Changing a minibinder against a Pseudomonas DUF4242 protein

The target is a DUF4242 domain-containing protein from Pseudomonas: MKRYVIERHIPRAGQMNQAELAVAARHSHQVLKGLGGDIQWLHSYVTDDKLFCIYLAESPELIRRHAQISGFPADRITEVCNVLDAGHAAC

The starting binder has 76 residues: SNKSDEELLEEFREAFKEAVKVLKKYKKGEESKKKLKRAVGSFYFRAFIASKLISDKRPDLKKEIERRKEEFERLQ

Co-folded model of the target and the binder:
Amino acid sequence: MKRYVIERHIPRAGQMNQAELAVAARHSHQVLKGLGGDIQWLHSYVTDDKLFCIYLAESPELIRRHAQISGFPADRITEVCNVLDAGHAAC
Amino acid sequence: SNKSDEELLEEFREAFKEAVKVLKKYKKGEESKKKLKRAVGSFYFRAFIASKLISDKRPDLKKEIERRKEEFERLQ
């Protein structure tokens, strides 16, 4: 599987409370169960007006299909080539 | 913090108003399809969230969400 970042423009996303986040997460999980093991949600970063959702998927087409079924926007899908972290500084 | 049913509905109404505004500009050639897709996506997202969280004791508010979704589909 490859790693992807999905951008979703949601005005005032940073003002969503835990109940709103839970509803969104449960719906995403239900859609993912229907798509099978070739797509997996890892986590999302919620910012002021945008979500950055981190997925593993066999293809970006599966991510687009998840967005179509869920009704959640997928405004940009970007393949992650590498993850740079503090551990790289120790090398 | 908690949001009331009315607050959830108002956030939906704001998303609906923005989506309609962007759609009208798009039809006049005054807005990109990319911005239309963003506004539509956030509108449906807010519709879903509000519909799930608004109390089942307020079917009038849930009916407004469905009516606005149908109205938007007719505008497209």

The binder's second helix lies across a nonpolar target patch formed by Ile10, Met16, Ala24 and Phe72, with Val23 and His27 alongside. Binder Lys3 and Arg46 form salt bridges with target Glu20. All structures and outcomes here are computed, and none comes from an experiment. Each design is built on, and compared with, the best so far, called the template.

1. With K52L and L53H, the predicted interaction suffers greatly. In the template, both binder residues rest on target Val23, and Leu53 also meets Ala19 and Glu20. A polar histidine may suit this patch poorly, but the variant has no reliable pose to confirm it.

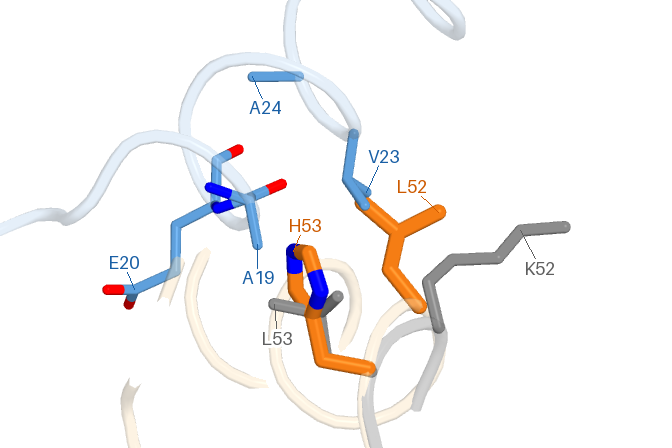
L53H and K52L overlaid on the template's pose near target Ala19, Glu20 and Val23, with old side chains gray, new ones orange and target residues blue. Throughout, dashed lines are the polar contacts of just the one model drawn; the text goes by what most predictions agree on, which may be fewer bonds.

2. The predicted effect of L8K and I49K is much weaker binding. Binder Leu8 and Ile49 both lean on target Glu20, so lysines might seem attractive. However, Ile49 also covers target Val23 and Ala24, where burying a charge could be costly. The variant's placement is uncertain.

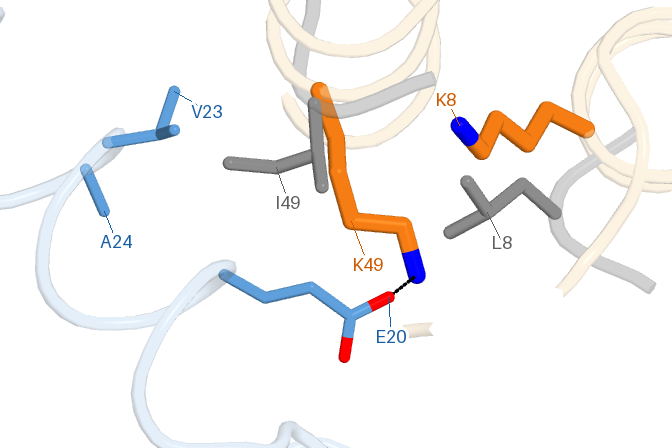
I49K and L8K beside target Glu20, Val23 and Ala24.

3. For the F45Y, R46K, F48Y and K52R variant, predicted affinity falls sharply, and no dependable complex emerges. Although each change is conservative, a hydroxyl on binder Phe45 could crowd the nonpolar patch. Lysine may also fail to reproduce binder Arg46's hydrogen bonds to the backbone of target Pro11 and Arg12.

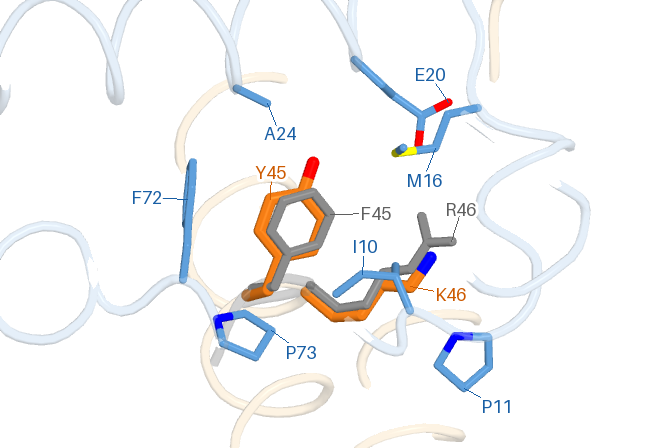
F45Y and R46K on the template's pose, near target Ile10, Pro11, Met16, Glu20 and Phe72.

4. The binder bearing L8I, F48V, I49R and K52L is predicted to fall far short of the template. Its pose is unresolved and no change can be singled out, though a charge again replaces the isoleucine covering target Val23 and Ala24.

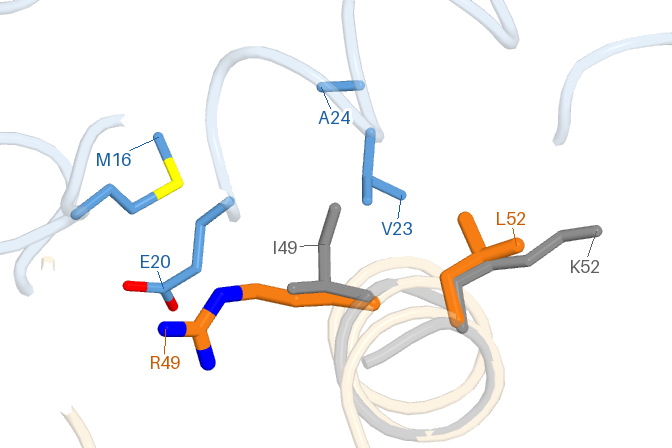
K52L and I49R superimposed on the template's pose by target Glu20, Val23 and Ala24.

5. Computed binding strength with K3M, S42H, F48K and E66K seems about level with the template. Binder Met3 loses lysine's salt bridge to target Glu20, and Lys48 keeps only target His27, giving up Val23 and Phe72. Meanwhile, binder His42 adds target Pro11, and binder Arg38 pairs with target Asp75. Position 66 makes no lasting contact. Gains may offset losses, and the template stays.

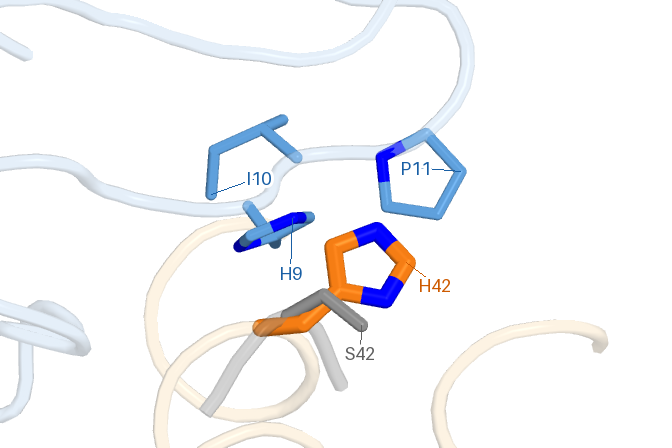
S42H next to target His9, Ile10 and Pro11.

6. Consider L8N and S42L, which together worsen predicted binding. Binder Leu42 touches target Pro11 as well as Ile10, but Asn8 loses leucine's hold on target Glu20. That lost packing may outweigh the gain.

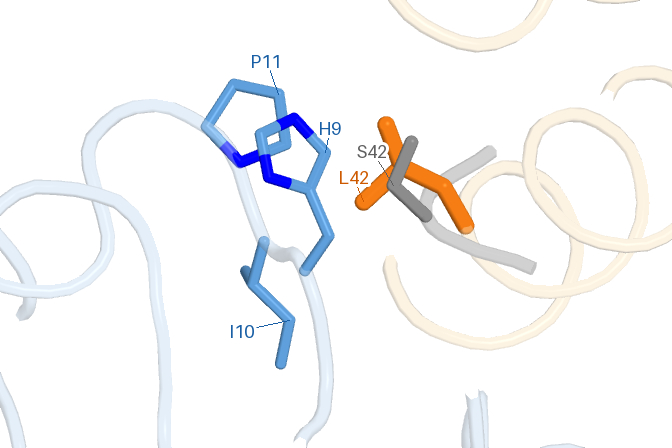
S42L next to target His9, Ile10 and Pro11.

7. Under K3E and R38L, the modelled interaction suffers badly, leaving no trustworthy pose. Binder Glu3 would put a negative charge beside target Glu20, turning attraction into likely repulsion. Leu38 removes a polar side chain that rests on target His9, near Asp75.

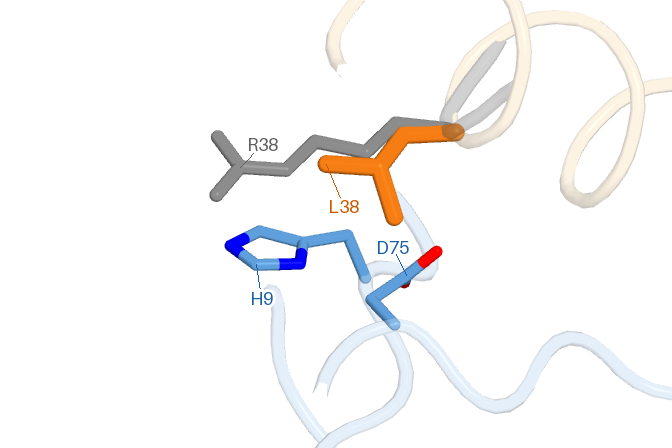
R38L laid onto the template's pose near target His9 and Asp75.

8. The expected effect of R38K, G41E, F48M and I49Y is that modelled binding gets far weaker. Binder Gly41 grazes target Gly71 and Pro73, perhaps leaving little room for glutamate. Tyrosine may likewise be too large for Ile49's place against target Ala24. Without a settled pose, both remain guesses.

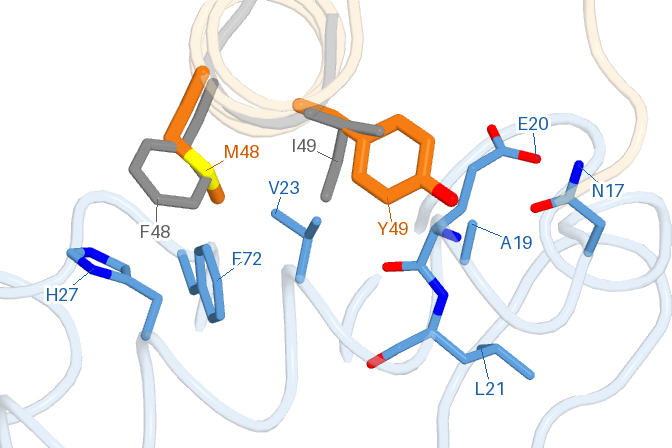
F48M and I49Y overlaid on the template's pose near target Glu20, Val23, His27 and Phe72.

9. With E14N and L53Y, predicted affinity drops steeply, and the binder cannot be placed reliably. Binder Glu14 only brushes target Arg12, whereas Leu53 sits against target Ala19, Glu20 and Val23. A bulky ring there is the more plausible cause.

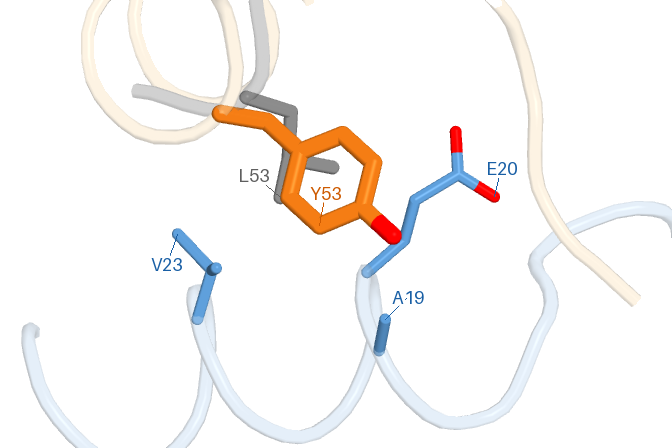
L53Y beside target Ala19, Glu20 and Val23.

10. The binder carrying R38I and F45D does far worse than the template in the prediction, with no credible pose. Binder Phe45 covers target Ile10, Met16, Ala24 and Phe72. Aspartate would probably leave a cavity and bury a charge among these nonpolar side chains.

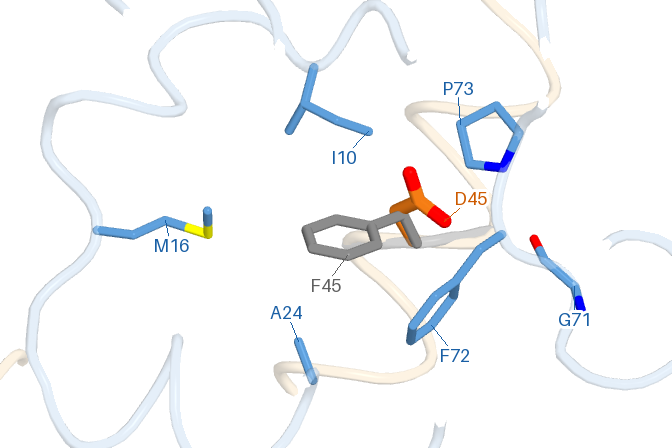
F45D on the template's pose amid target Ile10, Met16, Ala24 and Phe72.

11. Predicted binding strength with Y44N and F48Y is higher than for the template. Binder Tyr48 keeps phenylalanine's contacts with target Val23, His27 and Phe72 and adds a hydrogen bond to His27. Asn44, like the tyrosine before it, just skims target Gly71. The new bond may help, which suggests that F48Y was not the trouble in design 3. This design becomes the template.

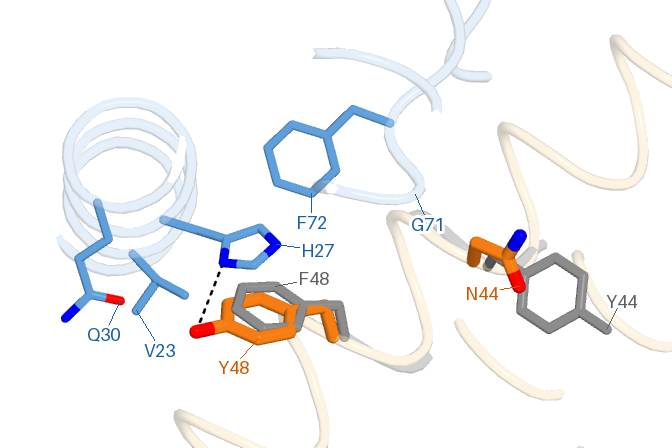
F48Y and Y44N near target Val23, His27, Gly71 and Phe72.

12. Take R46N and Y48G, which greatly worsen modelled binding. Binder Asn46 loses both the salt bridge to target Glu20 and the hydrogen bond to the backbone of target Pro11. Gly48 gives up target His27 and Phe72, and glycine may also loosen the helix.

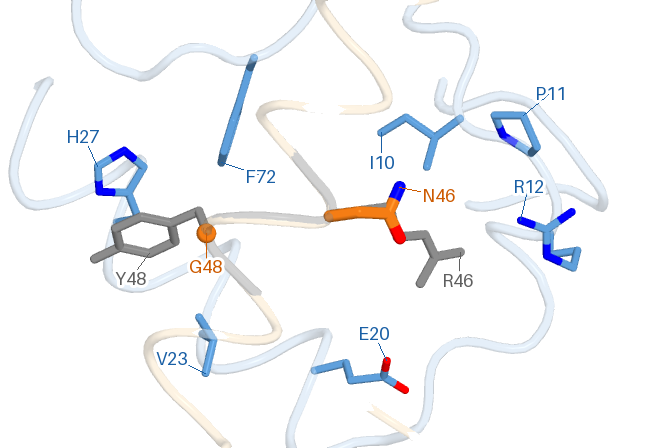
R46N and Y48G with target Pro11, Glu20, Val23, His27 and Phe72.

13. With K3I and Y48H, the predicted interaction is essentially unaffected. Binder Ile3 still touches target Glu20 but makes no polar bonds, and His48 keeps only target His27. A new salt bridge from binder Glu11 to target Arg12 may compensate. Neither change is kept.

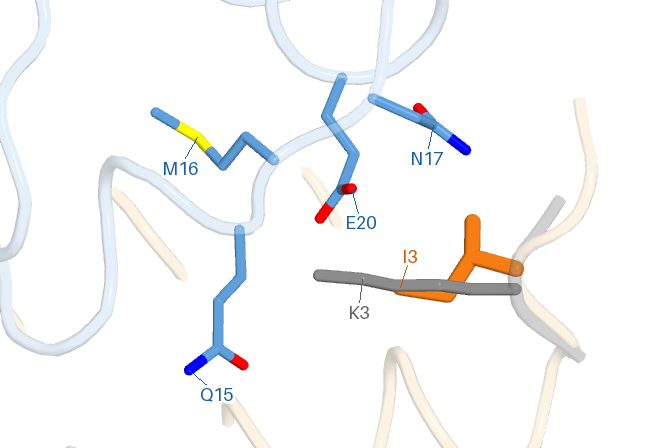
K3I beside target Gln15, Met16, Asn17 and Glu20.

14. I49N and L53F are expected to make binding much weaker. The binder's two aliphatic side chains over target Val23 give way to a polar amide and a rigid ring. Either could spoil the fit, but the pose is too uncertain to tell.

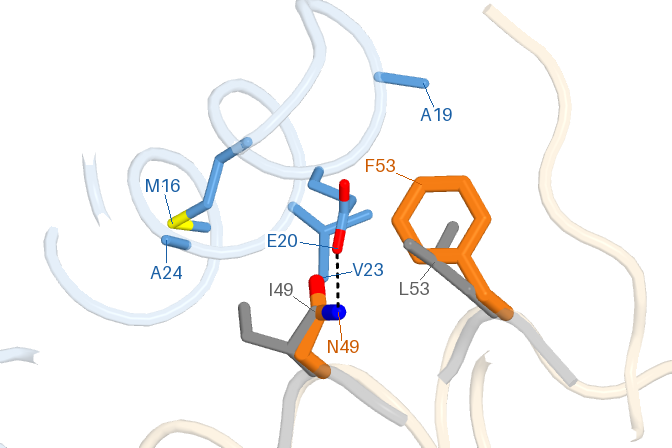
L53F and I49N near target Ala19, Glu20, Val23 and Ala24.

15. For the K34A, R38Q, S42N and Y48V variant, predicted affinity rises. Binder Asn42 settles on target Ile10 and Pro11, which serine hardly reached, and Gln38 keeps target His9 and Asp75. Position 34 makes no steady contact either way. Val48 retains target His27 and Phe72 without the hydrogen bond, so that bond appears dispensable, while binder Phe45 now reaches target Leu51. Credit cannot be divided, and all four changes enter the template.

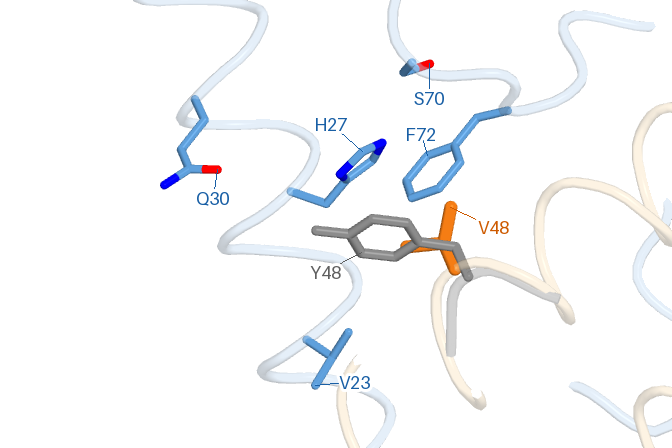
Y48V beside target Val23, His27 and Phe72.

16. The binder with S1N, L8R, N42K and L53K is predicted to underperform the template by a wide margin. Binder Asn1 gains a backbone hydrogen bond with target Asn17, and Arg8 pairs with target Glu20, but binder Arg46 loses its own bridge to Glu20. Lys42 trades target Ile10 for His9, and Lys53 keeps only target Val23. The added positive charges may compete for one partner while costing nonpolar packing.

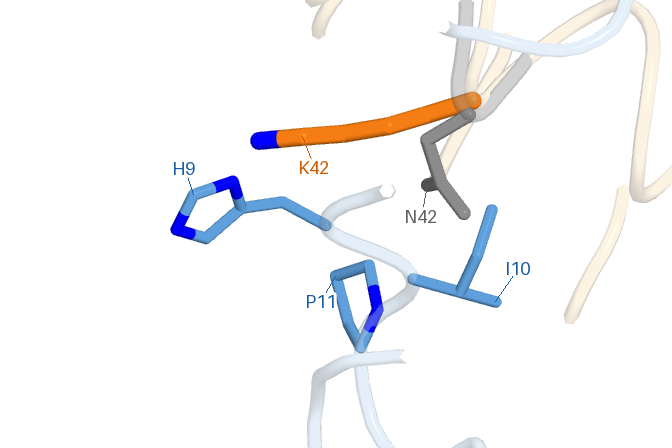
N42K next to target His9, Ile10 and Pro11.

17. Computed binding with E11I and K52A looks stronger than for the template. Binder Ile11 removes a negative charge close to target Glu20 and lightly touches target Arg12. Ala52 still meets target Val23, and binder Lys3 regains a hydrogen bond to the backbone of target Gln15. Relief of repulsion is a plausible reason, though the changes are not tested apart. Both are kept.

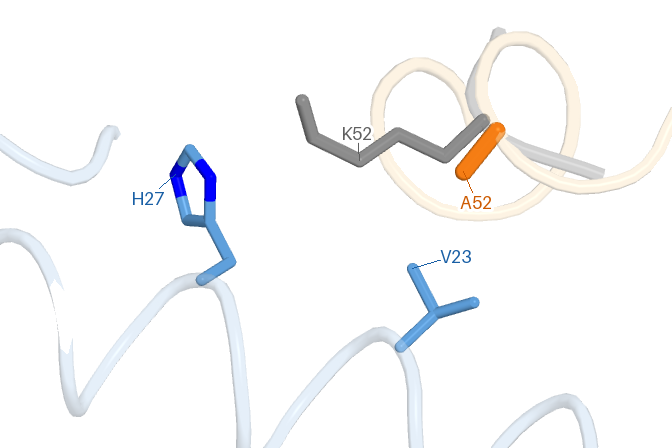
K52A near target Val23 and His27.

Design 17 is the best overall and is predicted to bind far better than the start, with a confidently modelled interface. It carries E11I, K34A, R38Q, S42N, Y44N, F48V and K52A: SNKSDEELLEIFREAFKEAVKVLKKYKKGEESKAKLKQAVGNFNFRAVIASALISDKRPDLKKEIERRKEEFERLQ

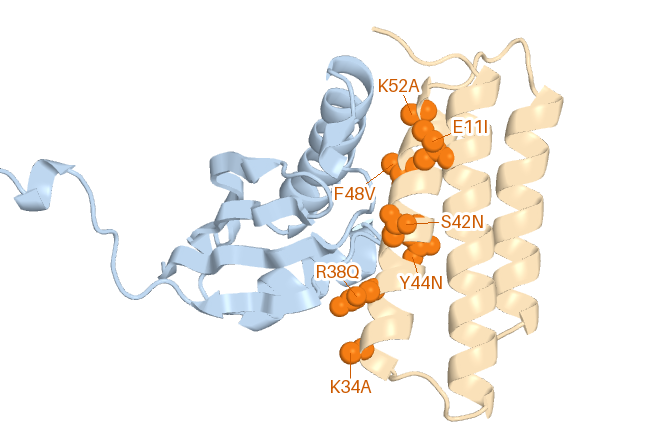
The final complex, with the target pale blue, the binder pale orange and side chains that differ from the start as orange spheres.

The predictions favor keeping binder Phe45 in the target's nonpolar patch, Arg46 bonded to target Glu20 and the Pro11 backbone, and aliphatic Leu8, Ile49 and Leu53 around target Glu20. Every design that replaces one of these fares worse, though always alongside other changes.

The surrounding binder positions allow more choice. Position 48 accepts phenylalanine, tyrosine or valine against target His27 and Phe72, and alanine suffices at 52 against target Val23. Neutral amides suit 38 and 42, facing target His9, Ile10 and Pro11. Near target Glu20, the predictions favor a neutral residue at 11 and lysine or a nonpolar residue at 3. They argue against an acid at 3 or 45, glycine at 48, extra positive charges crowding Glu20, and polar or aromatic side chains at 49 and 53.